Scientist: The target is L-rhamnose mutarotase: MKRVAQVIRVRPEKLDEYRELHRNVPQPVLDTLRRCHIANYSIHLLGDRLFSYFEYHGDDLAADLARMAADEHTREWWERTDPCQQPVEEAAPGDWWTPMEQVFLME

The starting nanobody is: EVQLVESGGGLVQPGRSLTLSCAASGFTISNGVMGWYRQAPGKQRELVAAILGEEISYADSVKGRFTISRDNAKNSIYLQMNSLRPEDTALYYCAAAPSTSLGFRYWGQGTQVTVSS

Structure prediction before any mutation:
Amino acid sequence: MKRVAQVIRVRPEKLDEYRELHRNVPQPVLDTLRRCHIANYSIHLLGDRLFSYFEYHGDDLAADLARMAADEHTREWWERTDPCQQPVEEAAPGDWWTPMEQVFLME
Amino acid sequence: EVQLVESGGGLVQPGRSLTLSCAASGFTISNGVMGWYRQAPGKQRELVAAILGEEISYADSVKGRFTISRDNAKNSIYLQMNSLRPEDTALYYCAAAPSTSLGFRYWGQGTQVTVSS
């Protein structure tokens, strides 16, 4: 199992839209996340920063990420959410969500 | 600005080989998932092969015939396609997900592969 935490910024003029979008995430998008072995996926807001956490329980991360990217419903969803977001200043060139270092774990 | 540019498509006879190339600019390919996808007329886009770090995955229909590879120095990925069949005819796309991000993906414009007599 892998634990993934990431950060991005929400564009201030899009914050209300971002919140509204996530009040009713389309079921096919959620179904794709489950089929790709994503669990305990949450997104948290502080100021203009979004912090996501999820767990990956699959055996082939490359295949699952690639399958998710091919899903039409998921791509349509990202076309709605991506314009609301922007990378953090710390992001490597071309990154979107920025990985966060895990500094502590209690299982 | 992130760009993915595919090349190497063409018309070939069954049983022959092609190599597709995808050159990336605007991000470092070693940091994310890279992949080849294809879409035949009237069908949905499907995954052909993917690479993340040392992990490689293939669609069942191409295993043993296709090989994905990565050249970090050229910031490029390749798809070696051997023993081509008419059902491999499709528009082939390169795609990237920088970092293991769930919310963003880059796509190339595609390169046509046609396998016919």
């Amino acid at each position: 199992m892998k634990r993934v935490a990431q950060v991005i910024r929400v564009r201030p003029e899009k914050l209300d839209e971002y919140r509204e979008l996530h009040r009713n995430v389309p079921q096919p998008v959620l179904d794709t996340l489950r089929r790709c072995h994503i669990a305990n996926y949450s997104i948290h807001l502080l100021g203009d920063r979004l912090f996501s956490y999820f767990e990956y329980h699959g055996d082939d991360l490359a295949a699952d990420l690639a399958r998710m990217a091919a899903d039409e419903h998921t791509r349509e969803w990202w076309e709605r959410t991506d314009p609301c977001q922007q990378p953090v200043e710390e992001a490597a060139p071309g990154d979107w969500w920025t990985p966060m270092e895990q500094v502590f774990l209690m299982e | 600005e992130v760009q993915l540019v595919e090349s190497g498509g063409g018309l070939v006879q069954p049983g022959r080989s092609l190599t597709l190339s995808c050159a990336a600019s605007g991000f470092t390919i070693s940091n994310g998932v890279m992949g080849w996808y294809r879409q035949a007329p009237g069908k949905q886009r499907e995954l052909v092969a993917a690479i993340l770090g040392e992990e490689i995955s293939y669609a069942d229909s191409v295993k043993g015939r296709f090989t994905i590879s990565r050249d970090n120095a050229k910031n490029s990925i390749y798809l070696q396609m051997n023993s081509l069949r008419p059902e491999d005819t499709a528009l082939y796309y390169c795609a990237a997900a920088p970092s293991t991000s769930l919310g963003f993906r880059y796509w190339g414009q595609g390169t046509q592969v046609t396998v016919s007599s």

Where does it sit?

Colleague: Its framework, CDR1 and CDR2 meet the target's helix around Ala62 and Ala66, while CDR3 reaches target Tyr41, Phe54 and the loop around Asp95. Numbering is sequential along each chain, not by antibody convention. All structures and binding changes here are computed, not measured. Each trial makes swaps in the template, the best binder so far.

Scientist: Any binding benefit from Pro98His/Phe104Trp?

Colleague: None, it's a predicted liability. The template's Pro98 rests against target Gly94 and Asp95, and its Phe104 grazes target Trp78. The variant can't be placed reliably, so contacts offer no explanation.

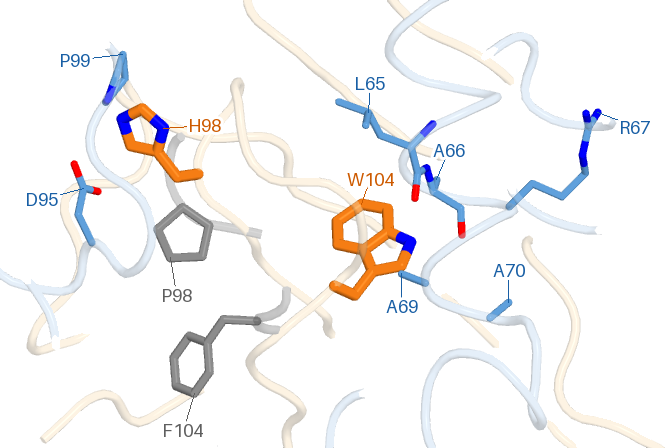
Pro98His/Phe104Trp overlaid on the earlier pose near target Leu65, Ala69 and Asp95, with old side chains gray, new ones orange and target residues blue. Each close-up shows one of several predicted models, with close polar atoms joined by dashes; the text follows the consensus of the predictions, so the two can differ.

Scientist: Is Thr100Ile a stronger or weaker binder than the template?

Colleague: Neither, it's predicted to be about on par. Threonine skims target Val4, Gln6, Phe54 and Leu61; isoleucine makes a backbone hydrogen bond to Gln6. The template stays.

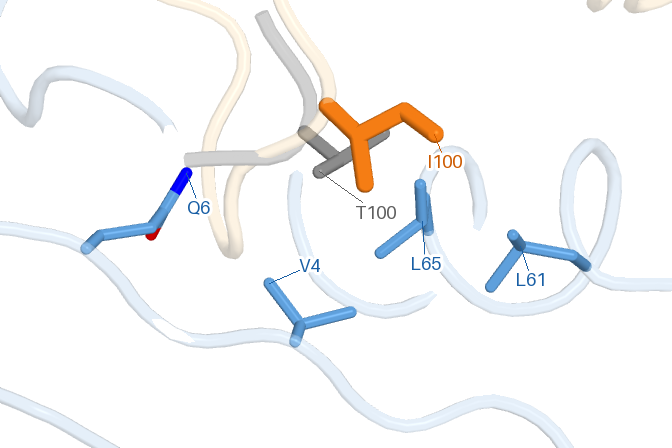
Thr100Ile beside target Val4, Gln6 and Leu61.

Scientist: Is Gly53Asp/Arg105Lys tolerated without loss of affinity?

Colleague: Yes, and predicted affinity even improves. Arginine only brushes target Trp78, whereas lysine lies against target Trp96. Binder position 53 has no lasting contact either way, and Ser57 loses its hydrogen bond to target Asp60. Neither swap can be credited alone; both enter the template.

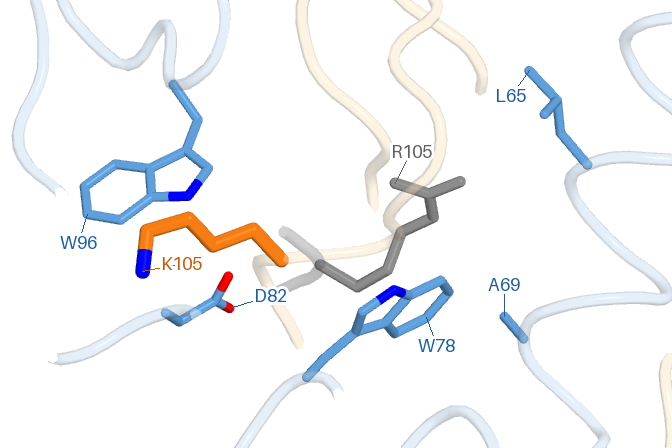
Arg105Lys near target Trp78, Asp82 and Trp96.

Scientist: Does Ser99Ile/Thr100Val undermine what the template does well?

Colleague: Yes, badly, in the predictions. Binder Ser99 hydrogen-bonds to target Gln6 and Trp97, while isoleucine merely grazes target Leu65. Binder position 100 trades target Leu61 for Gln6 and Pro99, which may not make up for losing serine's bonds.

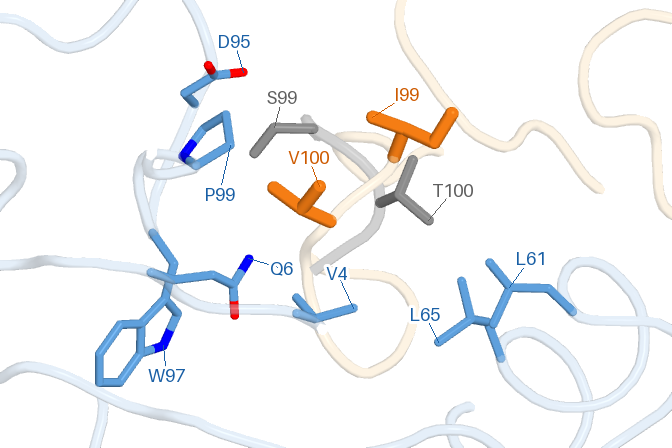
Ser99Ile/Thr100Val near target Gln6, Trp97 and Pro99.

Scientist: Can I order Phe104Pro without worrying about losing binding?

Colleague: No, binding is expected to drop. Phenylalanine now covers target Leu65, Ala66 and Ala69; proline keeps only Ala69. The larger ring probably suits this nonpolar helix face better.

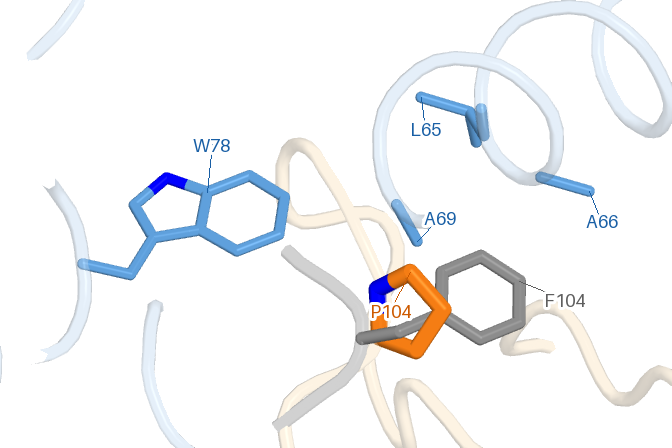
Phe104Pro beside target Leu65, Ala66 and Ala69.

Scientist: Any benefit from Val33Phe/Lys105Ala?

Colleague: None, it's a large predicted liability. Binder position 33 shifts from target Ala62 to Ala66, and alanine gives up lysine's packing against target Trp96. Either added bulk or lost reach could be responsible.

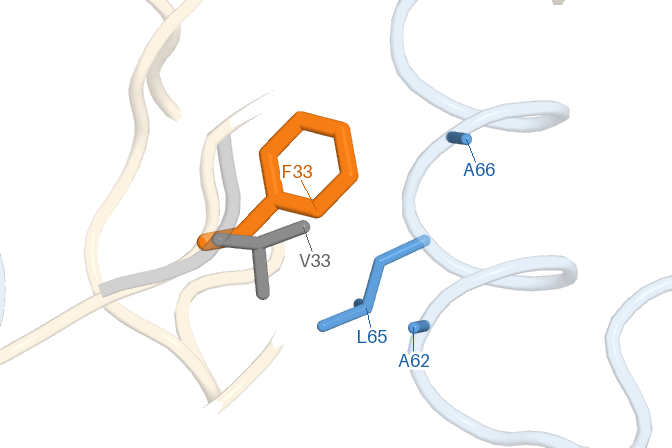
Val33Phe near target Ala62, Leu65 and Ala66.

Scientist: Is Gly26Tyr/Ser101Asn stronger or weaker?

Colleague: Much weaker, as modelled. Binder position 26 still skims target Pro93 and Gly94, and position 101 still meets target Trp97. These contacts don't explain the loss.

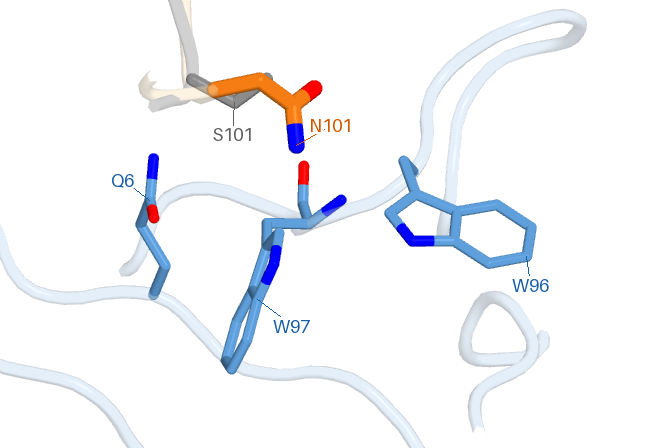
Ser101Asn beside target Gln6, Trp96 and Trp97.

Scientist: Is Ser101Trp tolerated?

Colleague: No, predicted affinity falls. Serine sits against target Trp97, while tryptophan reaches a patch including target Val4, Phe54 and Leu61. Binder Val33, Tyr37 and Pro98 each lose a contact, suggesting that fitting the ring disturbs packing elsewhere.

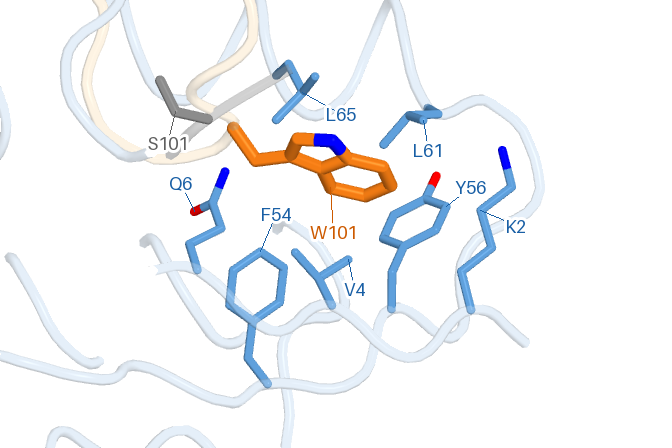
Ser101Trp among target Val4, Phe54, Tyr56 and Leu61.

Scientist: Does Gly103Met undermine the template?

Colleague: No, it's predicted to build on it, and joins the template. Glycine hardly reaches target Trp78; methionine presses against both Trp78 and Asp82, plausibly filling empty space with its flexible chain. Binder Phe104 also gains Trp78, and Lys105 forms a salt bridge with Asp82. Binder Ser99 switches a hydrogen bond from target Trp97 to Asp95.

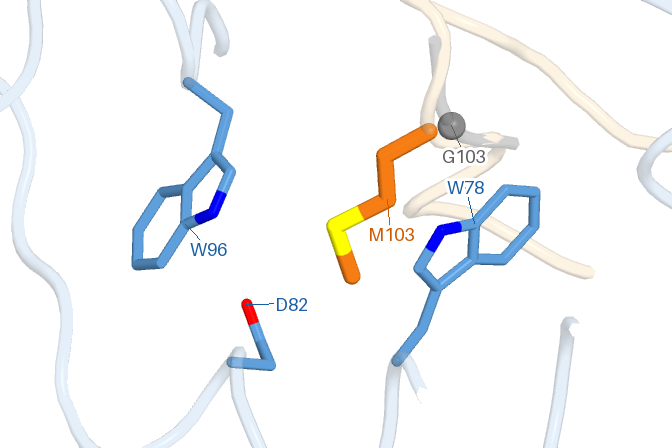
Gly103Met beside target Trp78, Asp82 and Trp96.

Scientist: Can I order Met103Asp/Phe104Ile without losing binding?

Colleague: No, expect a steep drop. Aspartate keeps target Trp78 and hydrogen-bonds to Trp96, but brings negative charge near target Asp82, whose salt bridge disappears. Isoleucine loses target Leu65 and Ala66. Repulsion and thinner packing may both contribute.

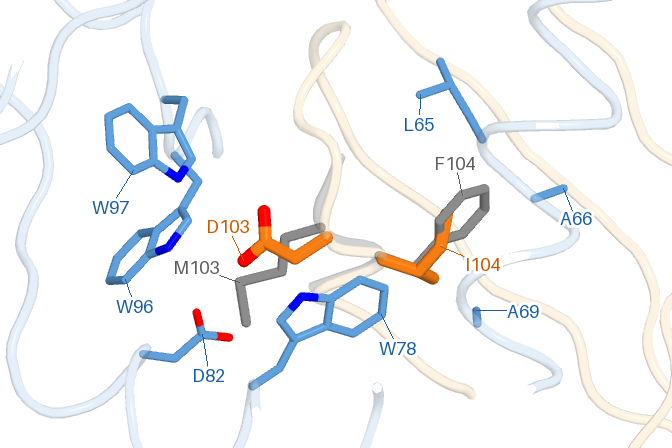
Met103Asp/Phe104Ile near target Leu65, Trp78 and Asp82.

Scientist: Any binding benefit from Met103Trp?

Colleague: None, it's a computed liability. Tryptophan keeps methionine's partners and adds target Trp96, but binder Ser99 loses its backbone bond to target Gln6. The rigid ring may nudge the loop out of place.

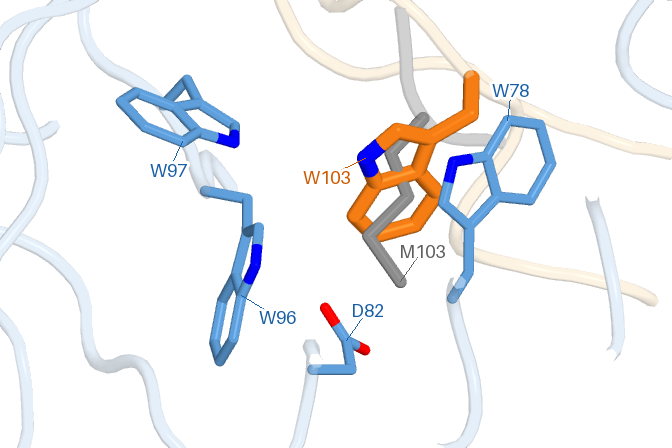
Met103Trp beside target Trp78, Asp82 and Trp96.

Scientist: Is Thr100Leu/Lys105Ile stronger or weaker than the template?

Colleague: Far weaker, by prediction. Leucine firms up a light contact with target Leu65, but isoleucine leaves target Asp82 and Trp96 for Ala69 and Trp78, and cannot form a salt bridge. Binder Phe104 also slips off target Leu65 and Ala66. This trial doesn't separate the two swaps.

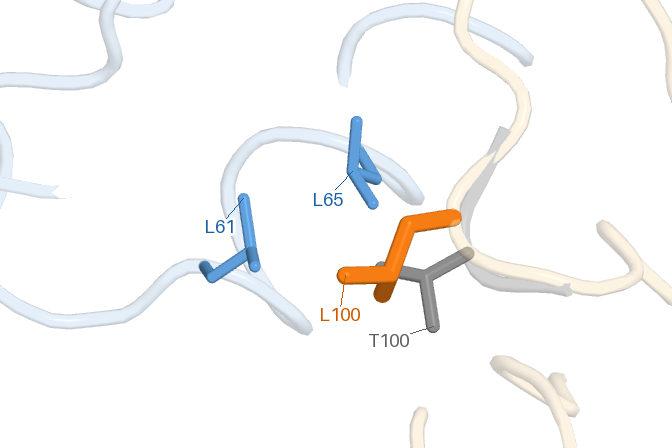
Thr100Leu beside target Leu61 and Leu65.

Scientist: Is Leu102Phe tolerated without loss of affinity?

Colleague: No, the predicted loss is large. Leucine nestles among target Ile38, Tyr41, Phe54 and Met68. Phenylalanine exchanges Tyr41 and Phe54 for Tyr56, Leu61 and Leu65. Both side chains are hydrophobic, so this pocket seems to select for shape.

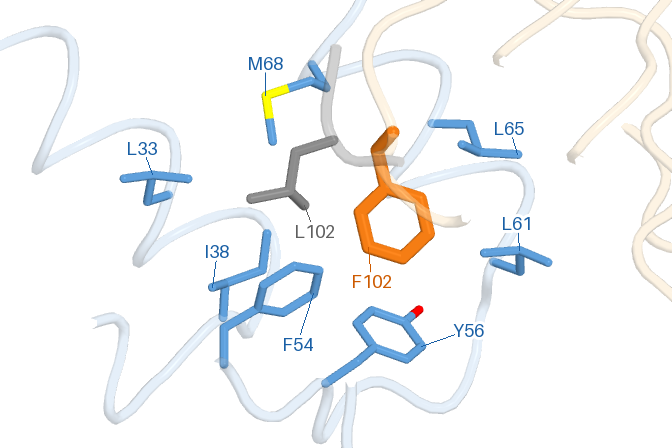
Leu102Phe among target Ile38, Phe54, Tyr56 and Met68.

Scientist: Does Phe27Trp/Gly32Ser undermine the template?

Colleague: No, it improves modelled binding, and both swaps carry forward. Either ring rests on target Gly94, and binder position 32 has no stable contact before or after. Binder Lys105 adds packing against target Asp82, but the contacts don't reveal which swap helps.

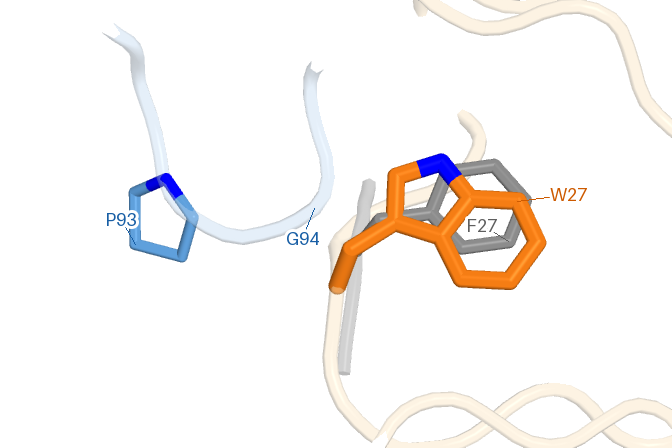
Phe27Trp beside target Pro93 and Gly94.

Scientist: Can I order Pro98Leu without worrying?

Colleague: No, predicted binding drops sharply. Proline lies against target Asp95; leucine moves to target Gly94, which binder Trp27 then no longer covers. Leucine may crowd that ring, or the loop may need proline's stiffness.

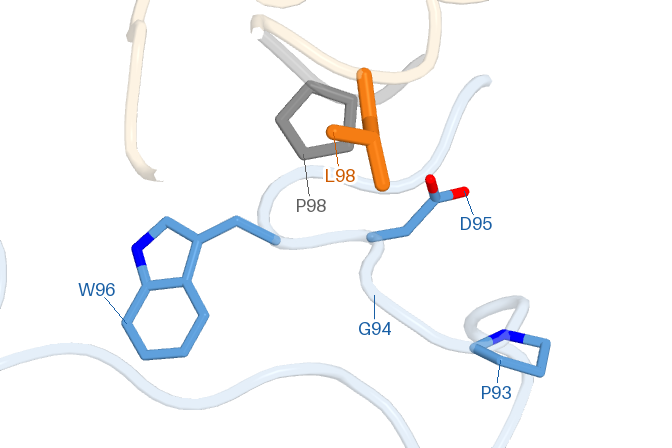
Pro98Leu near target Gly94 and Asp95.

Scientist: Any benefit from Gly26Asn/Phe104Val?

Colleague: None, it's a predicted liability. Asparagine loses glycine's faint touch on target Pro93 and Gly94. Valine keeps target Ala69 and Trp78 but loses Leu65 and Ala66, as the other smaller replacements do, which may contribute.

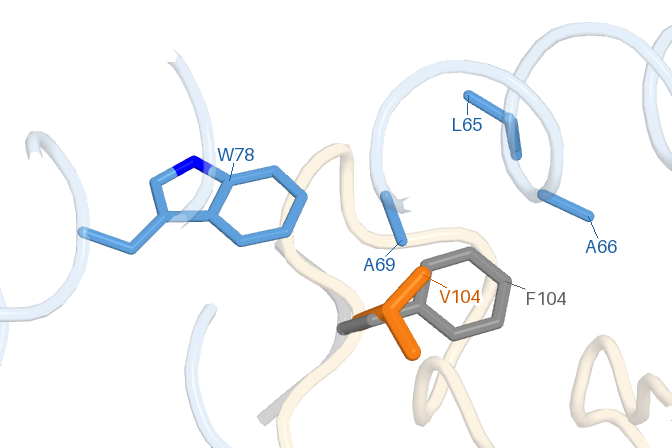
Phe104Val near target Leu65, Ala66, Ala69 and Trp78.

Scientist: Is Ser101Lys stronger or weaker?

Colleague: Much weaker, as computed. Serine lightly touches target Gln6, Leu65 and Trp97, while the variant has no dependable pose. With asparagine and tryptophan also in losing variants, limited room is a possible reason.

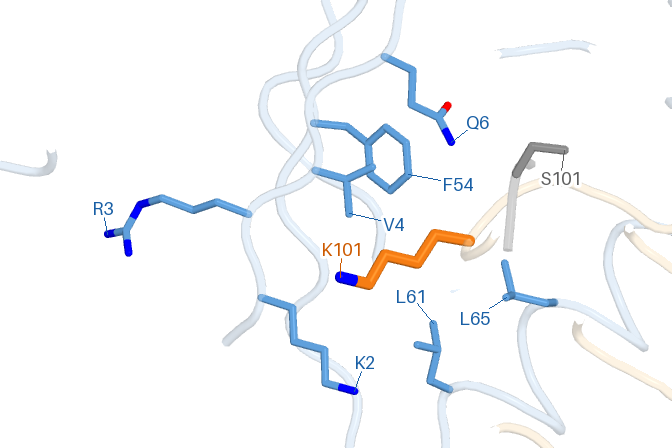
Ser101Lys near target Lys2, Gln6 and Leu65.

Scientist: Is Ser57Ile/Leu102Pro tolerated?

Colleague: No, predicted affinity falls steeply. The template's Ser57 meets target Ala63 and its Leu102 fills the hydrophobic pocket. Proline might underfill that pocket or bend the loop, but the variant's placement is too uncertain to tell.

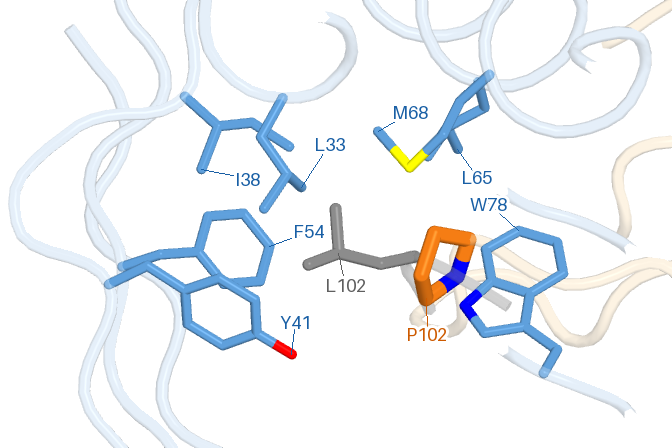
Leu102Pro near target Ile38, Tyr41, Phe54 and Met68.

Scientist: Which design ranks highest overall?

Colleague: Phe27Trp/Gly32Ser/Gly53Asp/Gly103Met/Arg105Lys, predicted to bind far better than the start, with a confidently modelled interface: EVQLVESGGGLVQPGRSLTLSCAASGWTISNSVMGWYRQAPGKQRELVAAILDEEISYADSVKGRFTISRDNAKNSIYLQMNSLRPEDTALYYCAAAPSTSLMFKYWGQGTQVTVSS

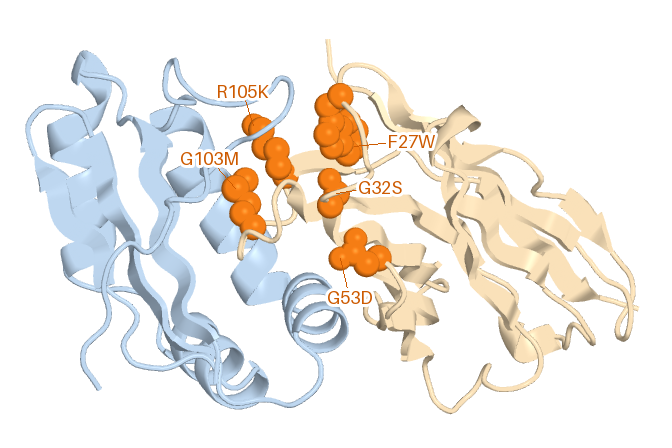
The final complex, with the target pale blue, the binder pale orange and side chains that differ from the start as orange spheres.

Scientist: So what does this target want from a binder?

Colleague: The predictions favor a closely fitted CDR3, supported by framework Tyr37 on the target's helix. Binder position 102 suits leucine, for the hydrophobic pocket; 103 suits flexible methionine, against target Trp78; and 104 suits phenylalanine, spanning target Leu65, Ala66 and Ala69. Binder Lys105 supplies positive charge beside target Asp82, though that salt bridge also appears in losing variants and isn't enough alone. Binder Pro98 and Ser99 are best kept against target Asp95, and position 101 is best kept small.

The predictions argue against negative charge near target Asp82, shrinking binder position 104, and aromatic rings at binder positions 101 to 103. Those rings find new partners, but each costs contacts elsewhere and lowers predicted binding.